Side-chain edits to a minibinder against a DUF4174 domain

An arginine on a loop of the target, a tetrapod DUF4174 domain-containing protein, offers a binder both a positive charge and a long side chain to lie against. Nearby are more arginines and a nonpolar patch of strand residues. The binder is a helical protein of 88 residues. All structures here are computed, and every effect on binding is a prediction drawn from them, not a measurement.

Target sequence: MSIIIFFAMSNTVMKINVVLRNAVEFLDQFYEKRRIVVLSTPTAADFYYRLQVGTLQQAQCGLDLRHVTVIELFGVYPTYIGRIGRMLLPPALGLQLRLLLRIPENRYQMVVLDKHGVDKERYIMPINNSDLFTLIDGFPLRKDEMKFQAEVGHTCN

Starting binder: SNEELVKKFLESIENGDLDGVMEAYLKLVEKNGIDAAREFYRELKKQTPDGYRNALLNIIEIALDELKDEDEEAYEAFKALKEAVEGD

Modelled complex:
Amino acid sequence: MSIIIFFAMSNTVMKINVVLRNAVEFLDQFYEKRRIVVLSTPTAADFYYRLQVGTLQQAQCGLDLRHVTVIELFGVYPTYIGRIGRMLLPPALGLQLRLLLRIPENRYQMVVLDKHGVDKERYIMPINNSDLFTLIDGFPLRKDEMKFQAEVGHTCN
Amino acid sequence: SNEELVKKFLESIENGDLDGVMEAYLKLVEKNGIDAAREFYRELKKQTPDGYRNALLNIIEIALDELKDEDEEAYEAFKALKEAVEGD
């Protein structure tokens, strides 16, 4: 059974099937549609996680402009939880995502994937939005997006 | 019953349904007041394996994030649940 989740950020709607227990199939849904930022932490109270998620929330327009989906992964063995906005990811999927991406469970880590699911960069400490956006603006497909966005006046300011 | 609400809470987690998670607990709070947190947690412990405590705390933090500045009464109810779990 597929669960359809509406992503209301910038009025964009994307169907996401979260009942898939295969992380590869799950990530394939974003192929050439979304860039992915994975925030992984042992606990939701982690200082680095809280700082990074708060920083990203201040720049939601910039994230939307760059078609970024934020996936948050929580926990250590034996209990794992994931989320995308208001949607929880089933525990089995959260575990498989960490295994697929080789993300350690015992410390904060941020992983940035381009629209082809390629692991472009990882961080073990929070980064500011300017550095994140500079990184993403060098990804495949971004130059054409920026040109189109400039032509139609899609900006954050 | 408490047993049915906790079962719904846990099933909502497995289905990725945060709204269902919050609704299940808040329904008991509506019936029994904010003191329901300890009763809900007692039942949660009966239905979950050892080690589920960290997952529960993470889910509570997610709920608190979603409720902050949106629903003060619900926020305080989940804060009480957090306190019940941390006090164990």

The loop arginine is target Arg86. Each trial edits the incumbent, the best design so far, and residues belong to the binder unless marked as the target's.

1. Ala77Asn alters a helix 5 residue with no steady target contact. With the incumbent as baseline, predicted affinity is about unchanged. Asparagine makes no steady contact either, which probably explains the indifference. The starting design stays.

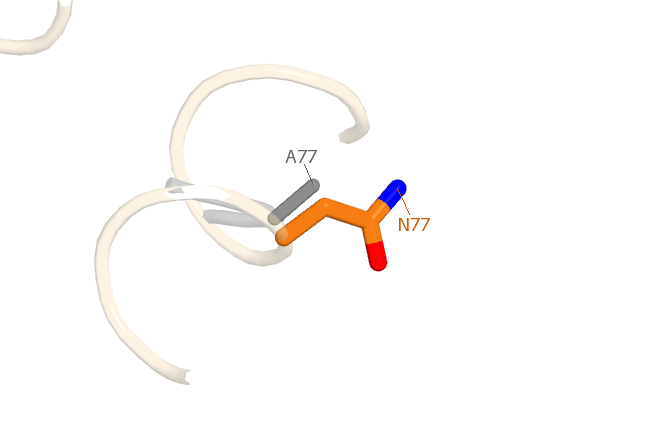
Ala77Asn, with no target residue near enough to draw; close-ups show old side chains in gray, new ones in orange and target residues in blue. Throughout, dashed lines are the polar contacts of just the one model drawn; the discussion ignores those that don't recur across predictions.

2. Glu14Lys + Asp19Glu + Ile59Ser changes residues that, respectively, rest on target Pro91, form a salt bridge with target Arg86 and pack against target Ile81. Predicted binding trails the incumbent's by far, and no reliable pose emerges. Serine may leave a nonpolar contact unfilled, but the edits cannot be separated.

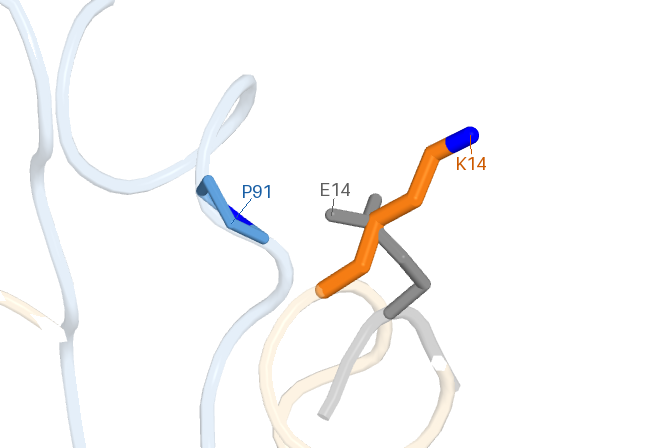
Glu14Lys laid onto the earlier design's pose, with target Pro91.

3. In Ile13Ala + Asn58Leu + Ile62Phe, Ile13 only grazes the target. On helix 4, Asn58 hydrogen-bonds to the backbone of target Ala44 and touches target Phe74, while Ile62 lies against target Phe74, Arg83 and Leu88. The computed verdict is a severely impaired binder, with no dependable placement. Leucine cannot supply the side-chain hydrogen bond, and phenylalanine may crowd its neighbors.

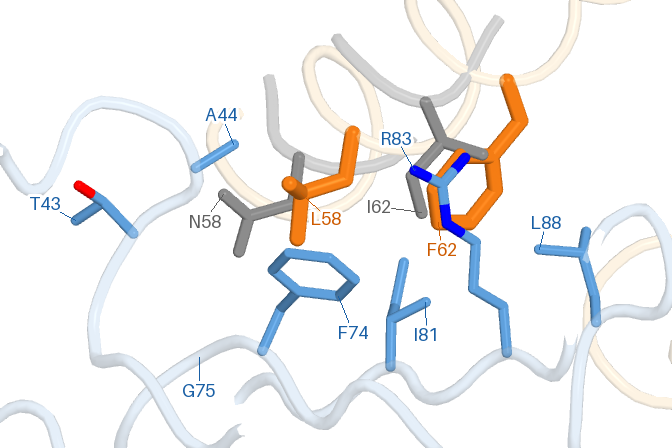
Ile62Phe and Asn58Leu, with target residues including Ala44, Phe74, Arg83 and Leu88.

4. Leu18Ala shortens a helix 2 side chain that rests on target Arg86 and Leu88. Predicted binding moves in neither direction appreciably, and the incumbent stays. Alanine only brushes those residues, while Asn58 gains a hydrogen bond to the backbone of target Pro42. Leucine's bulk appears dispensable here.

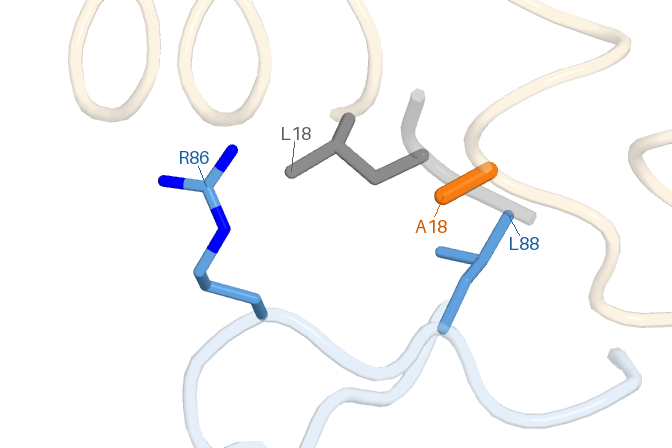
Leu18Ala, with target Arg86 and Leu88.

5. Asp19Glu + Ile34Ala + Glu61Ile involves the salt bridge to target Arg86, a loop residue without steady target contact, and a helix 4 glutamate lying on target Ala44. Given these edits, the binder is expected to bind better, and it becomes the incumbent. Glu19 keeps the bridge, Ala34 stays clear, and Ile61 covers target Ala44 and Ala45. A nonpolar side chain plausibly suits these alanines, though no edit is isolated.

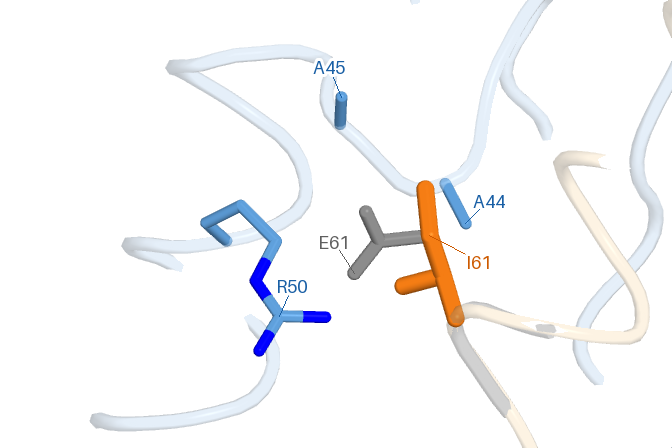
Glu61Ile, with target Ala44, Ala45 and Arg50.

6. Gly16Ile + Gly51His + Glu66Trp replaces two loop glycines and a helix 4 acid. Gly16 forms a backbone hydrogen bond with target Leu88, Gly51 skims target Pro78 and Thr79, and Glu66 pairs with target Arg83 and Arg86. Predicted affinity falls far below baseline, and the pose is uncertain. Crowding at either glycine or the missing charge could be responsible.

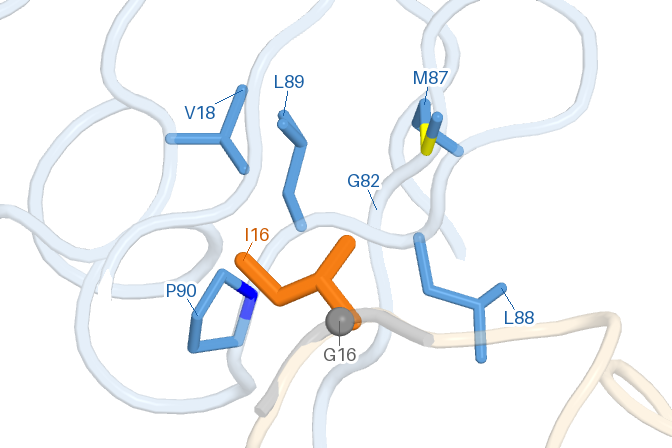
Gly16Ile laid onto the earlier design's pose, with target residues including Met87, Leu88 and Leu89.

7. Leu18Lys returns to the leucine packed against target Arg86 and Leu88. Modelled binding surpasses the incumbent's, and the variant takes over. Lysine still lies on target Leu88 and hydrogen-bonds to the backbone of target Arg86. Asn54 gains a bond to the backbone of target Pro42, and Ile59 reaches target Leu88. However, Gly16 loses its backbone bond, and Glu19 and Glu66 lose their bridges to target Arg86. This exchange of contacts does not clearly explain the gain.

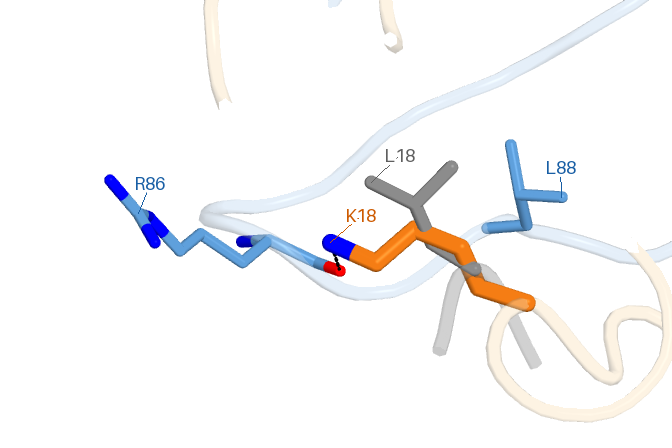
Leu18Lys, with target Arg86 and Leu88.

8. Glu66Ile removes an acid that now pairs with target Arg83 and leans on target Arg86. The predicted verdict is a much weaker binder, lacking a credible pose. This single edit suggests that nonpolar packing cannot substitute for a negative charge beside these arginines.

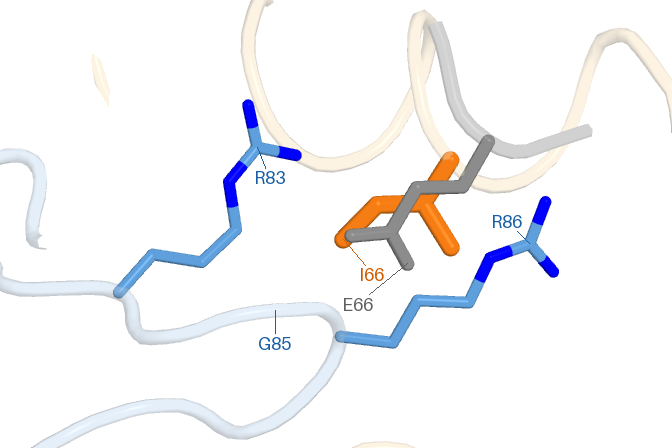
Glu66Ile laid onto the earlier design's pose, with target Arg83, Gly85 and Arg86.

9. Gly51Tyr puts a ring on a loop residue that makes only glancing contact with target Pro78. Predicted binding turns sharply downward. Tyrosine does pack against target Pro78 and Thr79, so the contacts do not explain the loss. The loop may need glycine's backbone freedom.

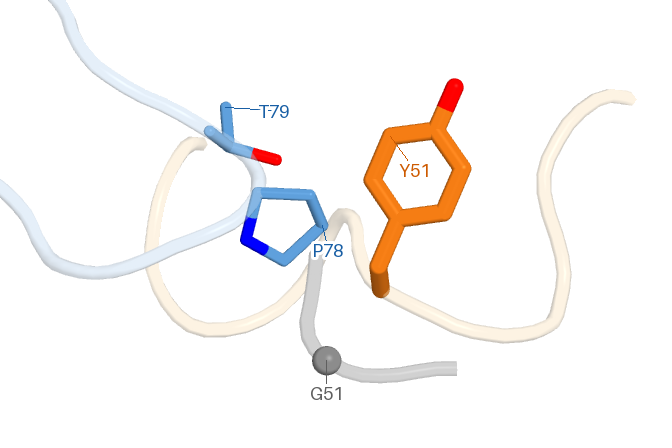
Gly51Tyr, with target Pro78 and Thr79.

10. Ala37Pro + Leu44Ile + Asn58Asp changes two helix 3 residues without steady target contacts, plus the asparagine that meets target Ala44 and Phe74. With these edits the binder is expected to bind far worse, and it finds no convincing pose. Proline can disrupt a helix, but this trial cannot assign blame.

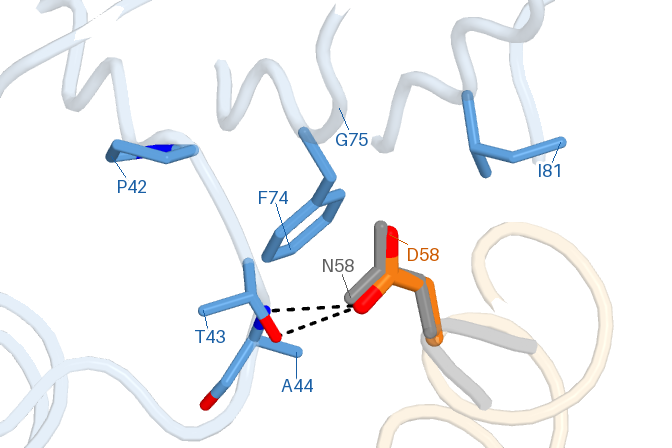
Asn58Asp, with target residues including Thr43, Ala44 and Phe74.

11. Tyr52Phe removes the hydroxyl from a helix 4 ring resting on target Thr79. Predicted affinity drops below the incumbent's. Phenylalanine keeps that contact, but Ile59 loses its packing on target Leu88. The hydroxyl may help position the helix, although no hydrogen bond from it to the target is seen.

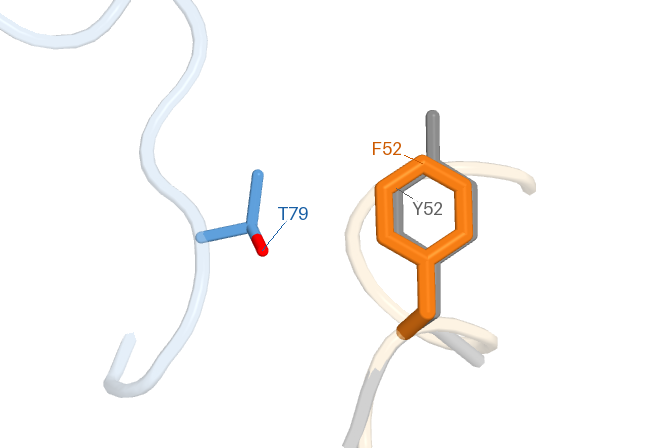
Tyr52Phe, with target Thr79.

12. Lys7Glu + Lys18Leu + Asn58Asp alters a helix 1 residue with no steady target contact, the lysine touching target Arg86 and Leu88, and the asparagine at target Ala44 and Phe74. Computed binding exceeds the incumbent's, and all three edits carry forward. Asp58 keeps asparagine's contacts, adds a hydrogen bond to target Thr43 and packs on target Ala44. Leu18 lies on target Arg86, and their backbones hydrogen-bond. The Gly16 bond and Glu19 bridge return, while Tyr52, Asn54 and Ile59 lose contacts with target Thr79, Pro42 and Leu88, respectively. The added polar contacts may account for the gain, though credit cannot be divided. Aspartate's presence here suggests that trial 10 suffered from its helix 3 edits.

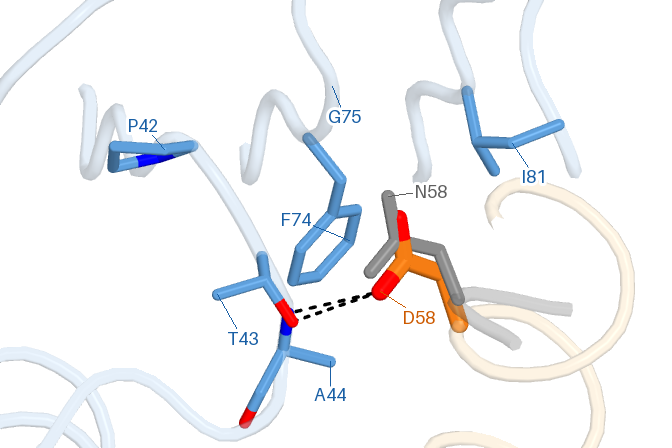
Asn58Asp, with target residues including Pro42, Thr43, Ala44 and Phe74.

13. In Asp17Ser + Glu19Asp + Gly87Ala, loop residue Asp17 grazes target Arg86, Glu19 packs and pairs with that arginine, and Gly87 in helix 5 has no steady target contact. The predicted verdict is a roughly equivalent binder, so the incumbent stays. Ser17 brushes target Arg86 and Leu88, Ala87 stays clear, and Asp19 keeps the salt bridge. Charge seems to matter more than length at position 19.

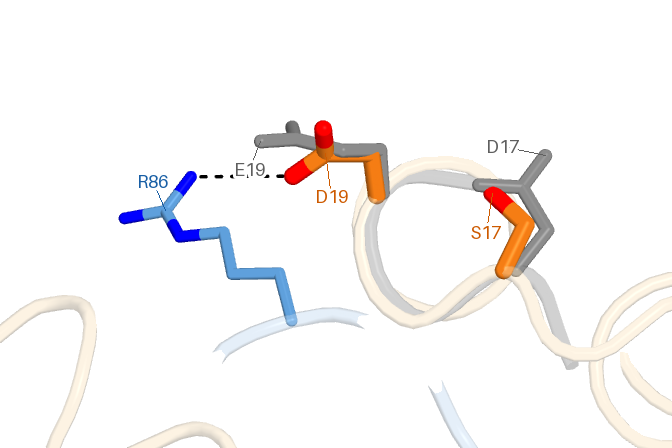
Glu19Asp and Asp17Ser, with target Arg86.

14. Glu19Asn + Ile62Glu + Glu66Val replaces the acid paired with target Arg86, the isoleucine against target Phe74 and Arg83, and the acid bridging both arginines. Predicted binding heads steeply downward, with no trustworthy pose. Losing the charge at 66 fits trial 8, but neutralizing position 19 or placing an acid against a phenyl ring may also contribute.

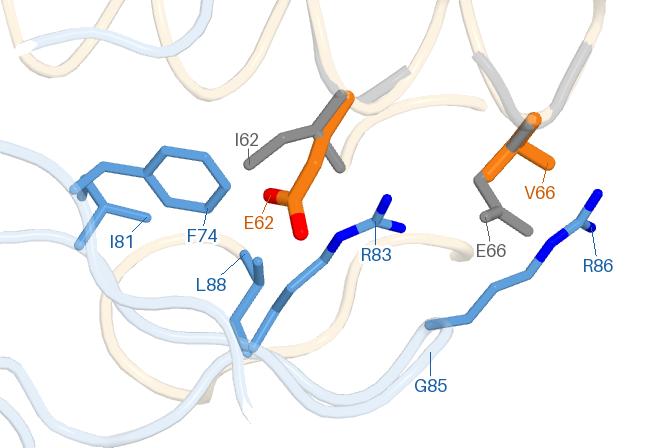
Ile62Glu and Glu66Val laid onto the earlier design's pose, with target residues including Phe74, Arg83 and Arg86.

15. Glu14Pro + Glu19Asp + Asp58Met changes a helix 1 residue now without steady target contact, the acid paired with target Arg86, and the aspartate bonded to target Thr43 and Ala44. So edited, the binder is expected to bind much worse, and its placement is unresolved. Since Asp19 is tolerated in trial 13, the helical proline and the lost hydrogen bonds at 58 are likelier causes.

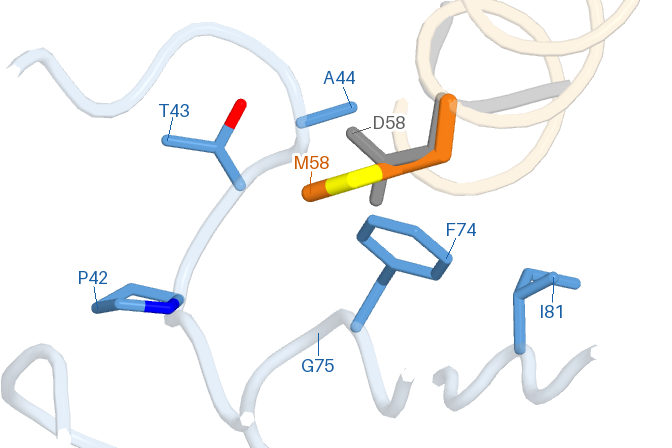
Asp58Met laid onto the earlier design's pose, with target residues including Thr43, Ala44 and Phe74.

The best design is that of trial 12, which carries Lys7Glu + Asp19Glu + Ile34Ala + Asn58Asp + Glu61Ile relative to the start. It is predicted to bind far better than the starting design, and its interface is modelled with confidence.

Final binder: SNEELVEKFLESIENGDLEGVMEAYLKLVEKNGADAAREFYRELKKQTPDGYRNALLDIIIIALDELKDEDEEAYEAFKALKEAVEGD

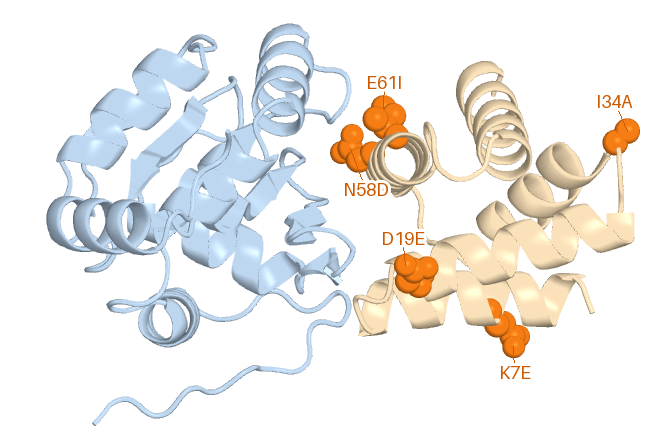
The final complex, with the target in pale blue, the binder in pale orange and side chains that differ from the start as orange spheres.

The predictions favor acids facing this target's arginines. Glu66 pairs with target Arg83 and Arg86 and has the clearest support from a single edit. Position 19, as glutamate or aspartate, and Glu70 also pair with target Arg86, while Asp65 meets target Arg50. Position 58 appears to want a small hydrogen-bonding side chain for target Thr43 and Ala44.

Nonpolar residues complete the favored surface: Ile61 on target Ala44 and Ala45, Ala55 and Ile59 on target Ile81, Ile62 on target Phe74 and Arg83, and Met22 on target Arg86. Gly16 and Leu18 bond to the target backbone at Leu88 and Arg86, and position 18 accepts varied side chains.

The predictions argue against a nonpolar residue at 66, a bulky one at 51 and phenylalanine in place of Tyr52. On the weaker evidence of combined edits, they also disfavor prolines in helices, bulk at 16, nonpolar residues at 58 and polar ones at 59 or 62.